Researcher: The target is a pentapeptide repeat-containing protein from Cyanophyceae, or one domain of it: MRWANLKEKDLSGRKMVSANLSNADLSDSFLHQVNLENANLFRANLFRANLLEANLRGANLQEANLVGADLSGADLSGANLQGAKIGAGNRIMVKLTAAKLTGTILPDGSKHS

The starting design is a 70-residue minibinder: MSKKERRIKKLIKIKREFQYLVFKTGNRKLYRKLSDIIDEIIDEAIEKVKNDEEIEEVKLELIKLVGKYL

The two are predicted to dock like this:
């Protein structure tokens, strides 16, 4: 599914463990409660994606576009967000309310405890 | 999990349920409009929970909101 056009798709609750979604267009998609554990989302476009309560444990989100995404309640434990786009200038434009960030590599490359 | 954490997670679940309800209509314009309003209502309730304030019946408010447009 590399380079897949999944814009505005309903992928809610799907089991996509270890899926290769590198460079996929998932903008405006509905991904709530999706299981993307260990998935490859390198450079995926997740602009305004709804990821409420998604499982993203160990996922590769390097260089992904997360601007406008809602990751509230998501599990990002061990995920890699290095280089991910989360805002413009000083403005953070990603929602992480109640997300799990244990061991997550943040966009600046630092590791969250 | 603390009482506050449980209440916040419950509000996130409610947000997901109502945003998905609108998403399933297939009306993209309506979804974007109502999704933003639902998000604001839930954020306000979350802030009240963080501040140990009473919150209104959020589900009832969302049922009324969605009912106006569906």
């Amino acid at each position: 599914m590399r380079w897949a056009n999944l814009k505005e798709k309903d992928l809610s609750g799907r089991k996509m463990v270890s899926a290769n979604l590198s460079n996929a267009d998932l903008s405006d998609s509905f991904l709530h409660q999706v299981n993307l554990e260990n998935a490859n989302l390198f450079r995926a476009n997740l602009f305004r994606a709804n990821l409420l309560e998604a499982n993203l444990r160990g996922a590769n989100l390097q260089e992904a576009n997360l601007v406008g995404a809602d990751l509230s309640g998501a599990d990002l434990s061990g995920a890699n967000l290095q280089g991910a786009k989360i805002g413009a200038g000083n403005r953070i434009m990603v929602k992480l309310t109640a997300a799990k960030l244990t061991g997550t590599i943040l966009p600046d490359g630092s590791k969250h405890s | 999990m603390s009482k506050k954490e449980r209440r916040i997670k419950k509000l996130i679940k409610i947000k997901r349920e109502f945003q998905y309800l609108v998403f399933k209509t297939g009306n993209r314009k309506l979804y974007r409009k109502l999704s933003d309003i639902i998000d604001e209502i839930i954020d306000e309730a979350i802030e009240k929970v963080k501040n140990d304030e009473e919150i209104e019946e959020v589900k009832l408010e969302l049922i009324k909101l969605v009912g106006k447009y569906l």

Where do they meet?

Modeller: Binder helices 1 and 2 lie across the target's loops. These offer acidic E8, D10, D28, E53 and D70, basic R48 and K95, polar N50 and T97, and packing surfaces at F30, H32 and L52. Every structure and binding change here is a computational prediction, not an observation. Each mutant is built on and compared with the template, the best binder so far.

Researcher: Would R28K be a gain or a loss for binding?

Modeller: Neither, as predicted. Lysine keeps this helix 2 position positive and preserves the salt bridge to target E8, although binder R32 loses its own bridge to that glutamate. The template keeps arginine.

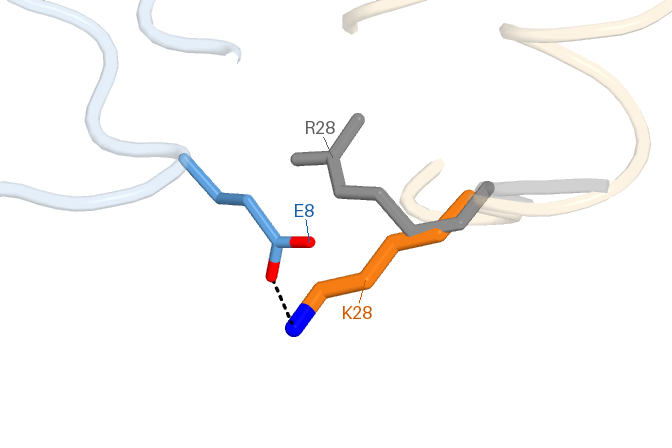
R28K beside target E8, with the old side chain gray, the new one orange and target residues blue. Only one of the repeated predictions is pictured each time, with dashes for its possible hydrogen bonds; the text follows the consensus of the predictions, so the two can differ.

Researcher: I'm thinking about Y20F/D39E. Worth it?

Modeller: Probably not; predicted binding falls sharply, with no reliable pose. Phenylalanine lacks the hydroxyl that Y20, on helix 1, can offer target D10. Glutamate lengthens an acid on helix 2 already near target D70. Either could be responsible.

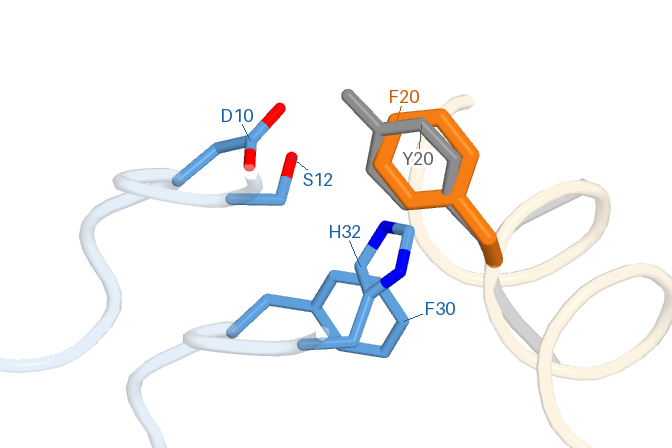
Y20F with target D10, F30 and H32.

Researcher: How does R16K/D39R alter recognition of the target?

Modeller: It is predicted to worsen greatly, leaving the binder's placement uncertain. R16, on helix 1, normally reaches target H32, Q33, L52 and E53, which lysine may not manage. Arginine at 39 turns an attraction to target K95 into possible repulsion.

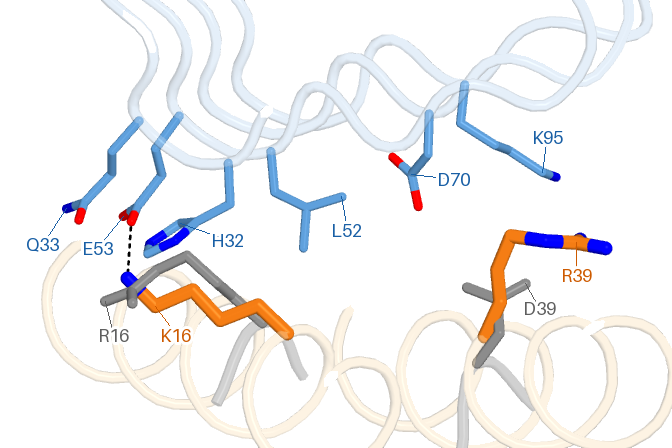
R16K/D39R with target Q33, E53, D70 and K95.

Researcher: Is Y20M a gain or a loss?

Modeller: A predicted loss. Methionine still touches target F30 but gives up the hydrogen bond to D10 and the packing against D10 and H32. A flexible, nonpolar chain seems a poor substitute for a ring with a polar tip.

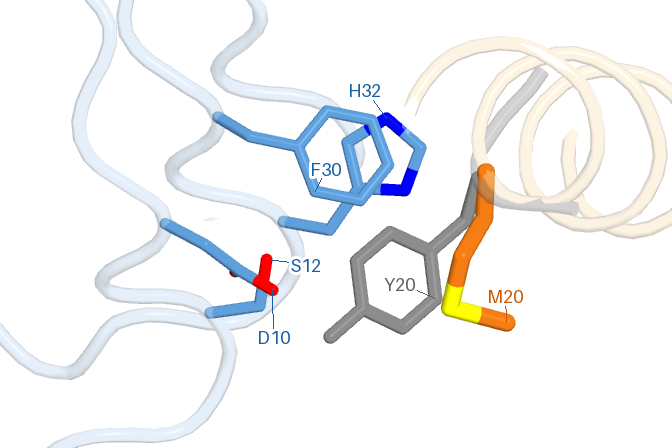
Y20M with target D10, F30 and H32.

Researcher: Is D39N/I46V worth making?

Modeller: Probably, yes; a gain is predicted. Asparagine trades the salt bridge to target K95 for packing against it, and removes a negative charge near target D70. Valine, farther along helix 2, only grazes target T97, where isoleucine rested. Relieved repulsion is plausible, though neither substitution is isolated. This mutant becomes the template.

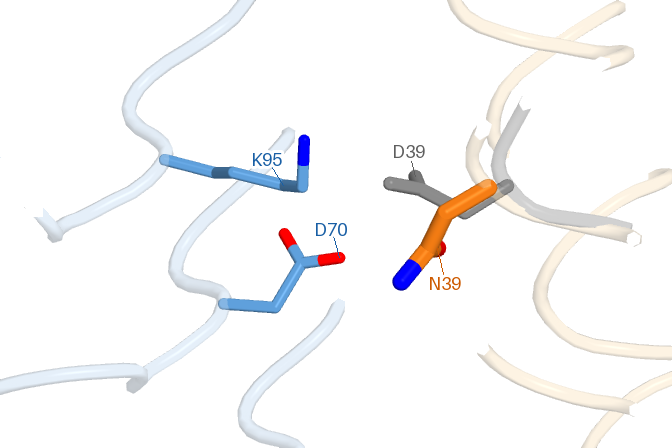
D39N between target D70 and K95.

Researcher: What does K59R do to recognition?

Modeller: Essentially nothing, in the prediction. Neither side chain at this helix 3 position makes lasting contact with the target, and the template stays.

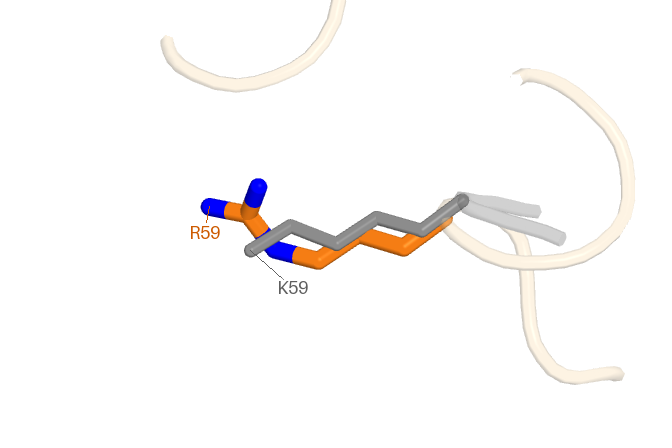
K59R, with no target residue close enough to draw.

Researcher: Would F23Y/N39Q be a gain or a loss?

Modeller: A large predicted loss, with no dependable pose. F23, on helix 1, sits against target D10 and F30, where an added hydroxyl may not fit. Glutamine lengthens the amide beside target K95. I can't separate their effects.

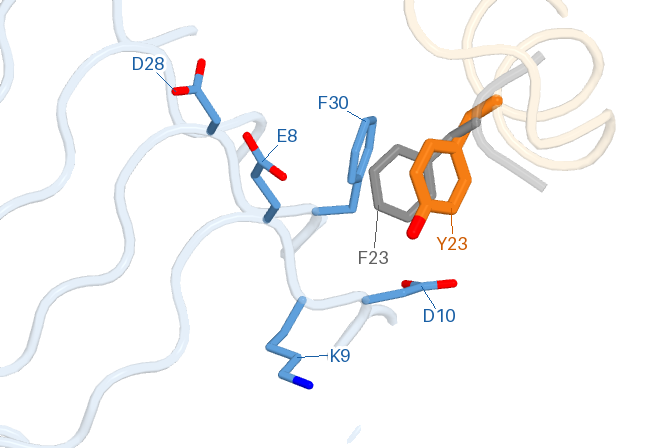
F23Y with target E8, K9, D10 and F30.

Researcher: How about R16A/L21K/F23L?

Modeller: Probably worthwhile; predicted binding rises. Alanine keeps only the contact with target L52, while binder K13 takes over the salt bridge to target E53. Leucine holds target F30 but loses D10, and binder K21 has no lasting partner. These contacts don't readily explain the gain, but all three substitutions enter the template.

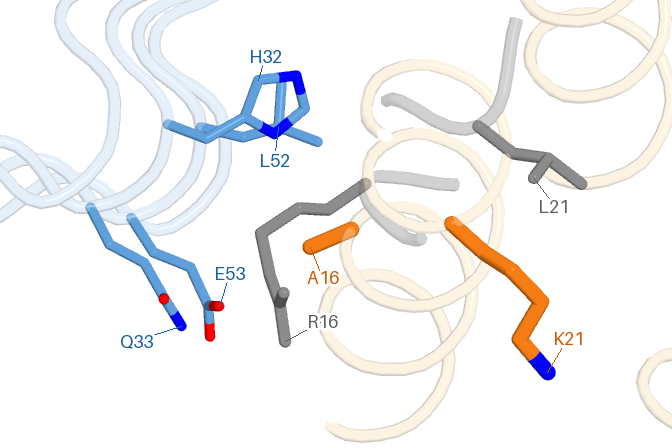
R16A/L21K with target H32, Q33, L52 and E53.

Researcher: How does I12V/K15R/L23S affect recognition?

Modeller: It worsens greatly in the model, and no convincing pose emerges. Along helix 1, valine shortens the side chain against target S72 and T97, arginine reshapes the partner of target D70, and serine removes hydrophobic cover from target F30. Lost packing may contribute.

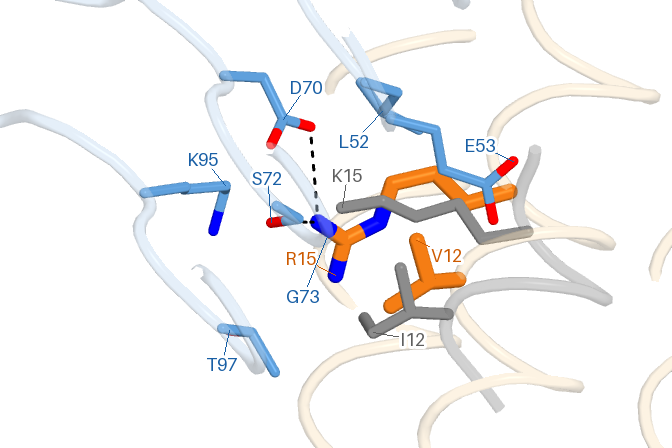
K15R and I12V with target L52, D70, S72 and T97.

Researcher: L23V/V46I: gain or loss?

Modeller: A predicted loss. Valine touches target D10 as well as F30, and isoleucine rests on target T97, as its predecessor does in this template. However, binder R28 and Y31 come off target F30, and binder Y20 trades H32 for F30. That rearrangement may be the cost.

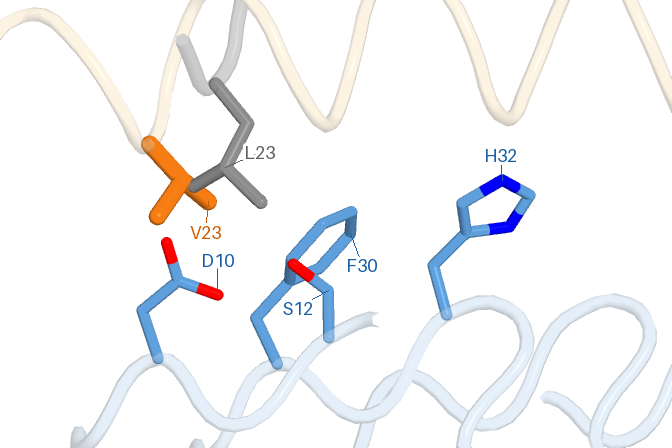
L23V with target D10, F30 and H32.

Researcher: Is I12L/D43W worth trying?

Modeller: Probably not; predicted binding drops steeply and the pose is unresolved. Leucine changes the branching against target S72 and T97. Tryptophan replaces the helix 2 acid paired with target K95 by a bulky neutral ring. Either might disrupt this end of the site.

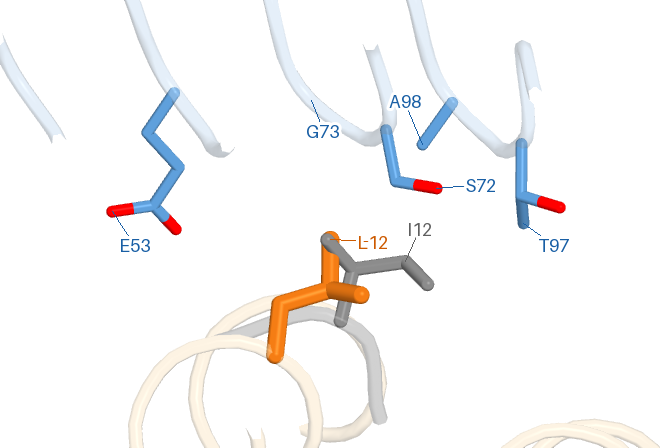
I12L with target E53, S72 and T97.

Researcher: How does recognition respond to I8L/L23V/Y31W?

Modeller: It is predicted to worsen. Leucine at 8 makes fuller contact with target T97, and valine again touches target D10 and F30. Tryptophan, on helix 2, stays on F30, but both it and binder Q19 lose hydrogen bonds to target N50, perhaps outweighing the added packing.

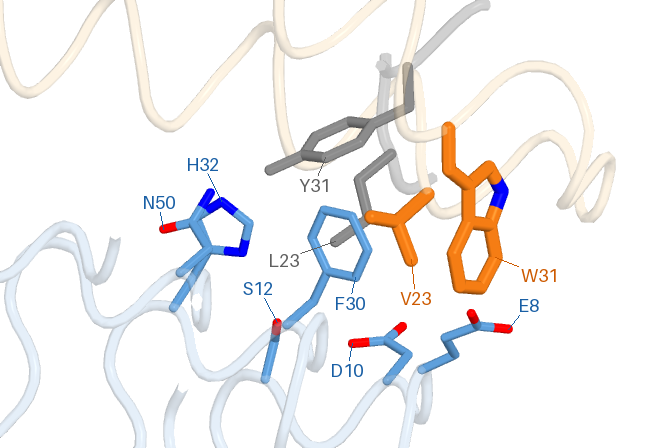
L23V and Y31W with target D10, F30 and N50.

Researcher: Would Q19Y/R28K/I63L help or hurt binding?

Modeller: It hurts badly, by prediction. Tyrosine, on helix 1, lies against target N50 and L52 without glutamine's hydrogen bond to N50. Lysine swaps a backbone hydrogen bond at target E8 for a salt bridge and leaves F30. Binder position 63 stays off the interface. R28K alone was neutral earlier, so I suspect Q19Y.

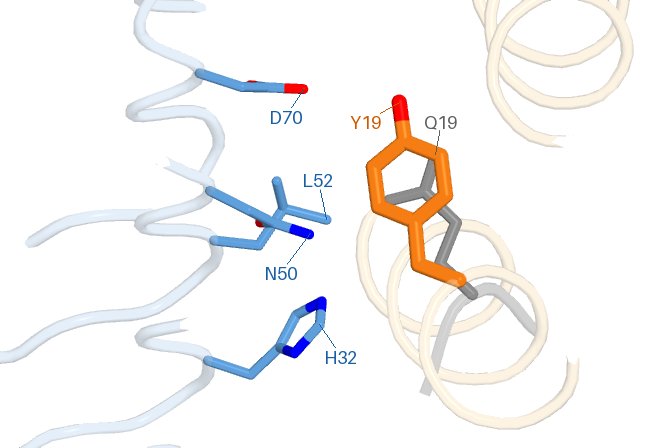
Q19Y with target N50, L52 and D70.

Researcher: I'm considering L23F. Worth it?

Modeller: Probably, yes; a large gain is predicted. Leucine touches only target F30, whereas phenylalanine spreads across E8, K9, D10 and F30. Binder Y20 also settles back against D10 and F30. The broad ring appears to fill this patch better, suggesting the earlier triple mutant gained despite F23L. This is the new template.

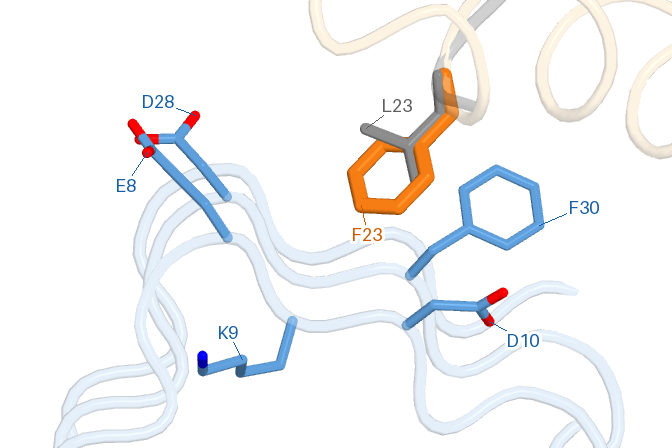
L23F with target E8, K9, D10 and F30, the old binder laid onto the new pose.

Researcher: How does K15I/Y20A/Y31L change recognition?

Modeller: Predicted recognition is far poorer, with no trustworthy pose. Isoleucine cannot form the salt bridge to target D70, alanine cannot hydrogen-bond to target D10, and both tyrosine rings against target F30 disappear. The blame can't be divided.

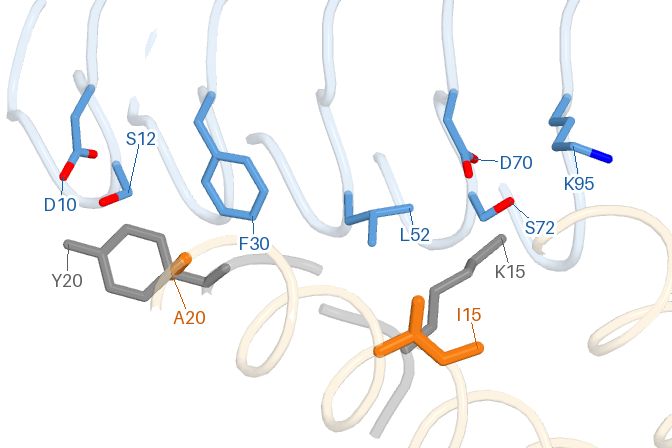
Y20A and K15I with target D10, F30, L52 and D70, the mutant laid onto the earlier design's pose.

Researcher: Is K13E a gain or a loss?

Modeller: Neither, the model says. This helix 1 residue still touches target E53, but the salt bridge becomes a like-charge pairing. The bridge apparently matters little, perhaps because water screens it. The template retains lysine.

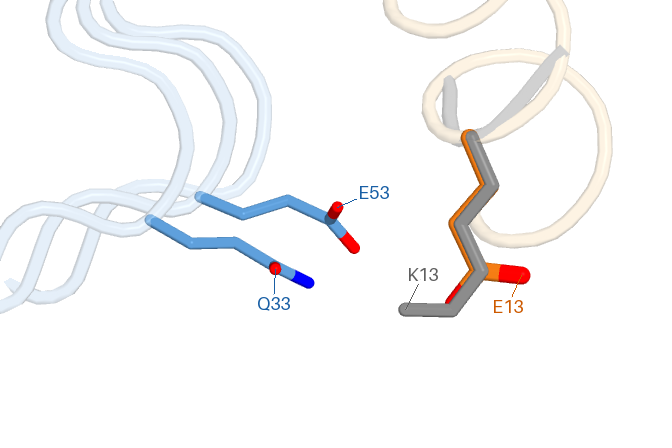
K13E with target Q33 and E53.

Researcher: Would A16R/K50N/E57D be worth it?

Modeller: Probably not; predicted binding falls a long way. Arginine regains a hydrogen bond to target Q33 and a salt bridge to E53, while binder K13 loses that bridge and binder F23 leaves target K9. The other substitutions lack steady target contacts. Arginine's bulk may shift the fit, but the contacts don't settle the cause.

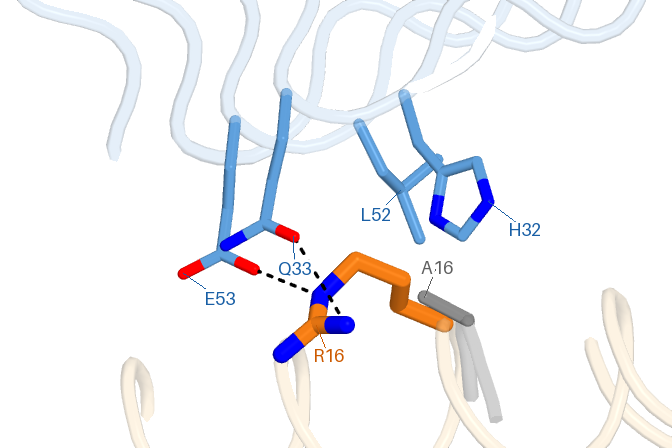
A16R with target H32, Q33, L52 and E53.

Researcher: What happens to recognition with K15A/Q19N?

Modeller: It deteriorates sharply in the prediction. Alanine loses the salt bridge to target D70 and scarcely reaches L52. Asparagine keeps an amide but seems too short, only brushing target F30 and N50. New hydrogen bonds from binder Y31 to target N50 and binder N39 to target D70 evidently don't compensate.

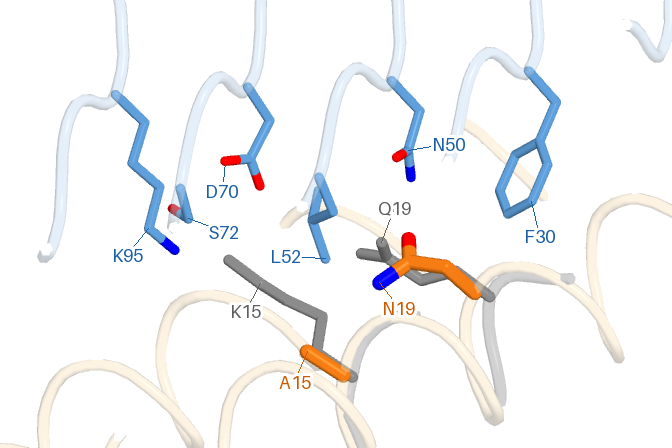
K15A/Q19N with target F30, N50, L52 and D70.

Researcher: And Q19M/Y31F, gain or loss?

Modeller: A large predicted loss. Both residues still touch target F30, but methionine drops the hydrogen bond to target N50, and phenylalanine has no hydroxyl to replace it. Binder Y20 also loses its hold on target D10. Hydrophobic contact alone seems insufficient here.

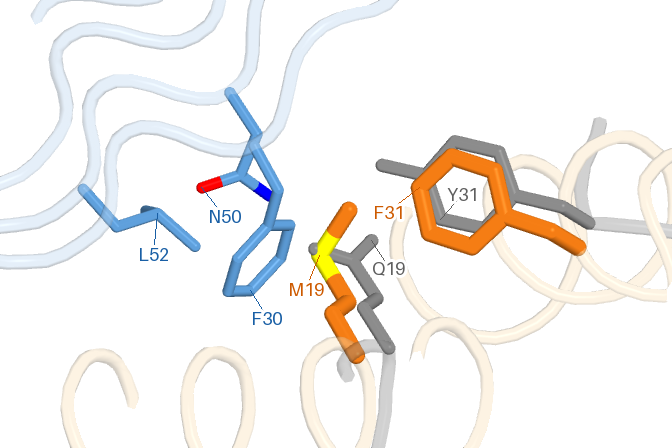
Q19M/Y31F with target F30, N50 and L52.

Researcher: Which design comes out best overall?

Modeller: The template carrying R16A/L21K/D39N/I46V, with F23 restored. It has a confidently modelled interface and far better predicted binding than the start: MSKKERRIKKLIKIKAEFQYKVFKTGNRKLYRKLSDIINEIIDEAVEKVKNDEEIEEVKLELIKLVGKYL

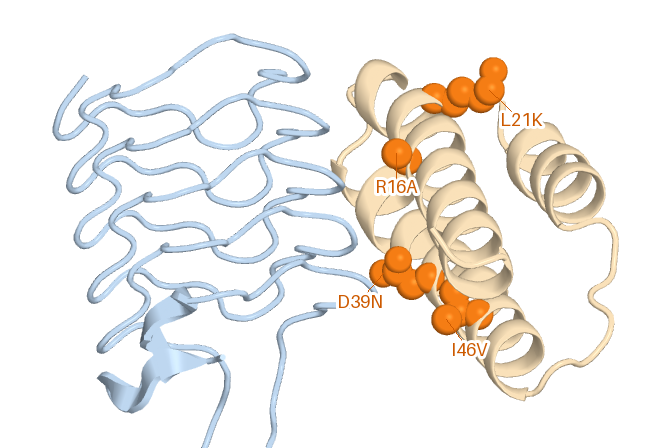
The final complex, with the target pale blue, the binder pale orange and side chains that differ from the start as orange spheres.

Researcher: So what does this target want from a binder?

Modeller: The predictions favor aromatic rings around target F30, with hydrogen bonds alongside. Single substitutions support binder F23, spanning target E8 to D10 and F30, and binder Y20, bonding to D10. Combined substitutions suggest keeping binder Q19 for target N50, Y31 against F30, K15 for D70, I12 against S72 and T97, and D43 for K95. They also lean toward small alanine at binder position 16 and neutral asparagine at 39. Either arginine or lysine serves at 28, and the charge at 13 seems unimportant.

The predictions argue against smaller aliphatic residues at 23 and methionine at 20. More tentatively, avoid changing the length or polarity of Q19, removing the charges at 15 and 43, or putting long side chains at 16 and 39.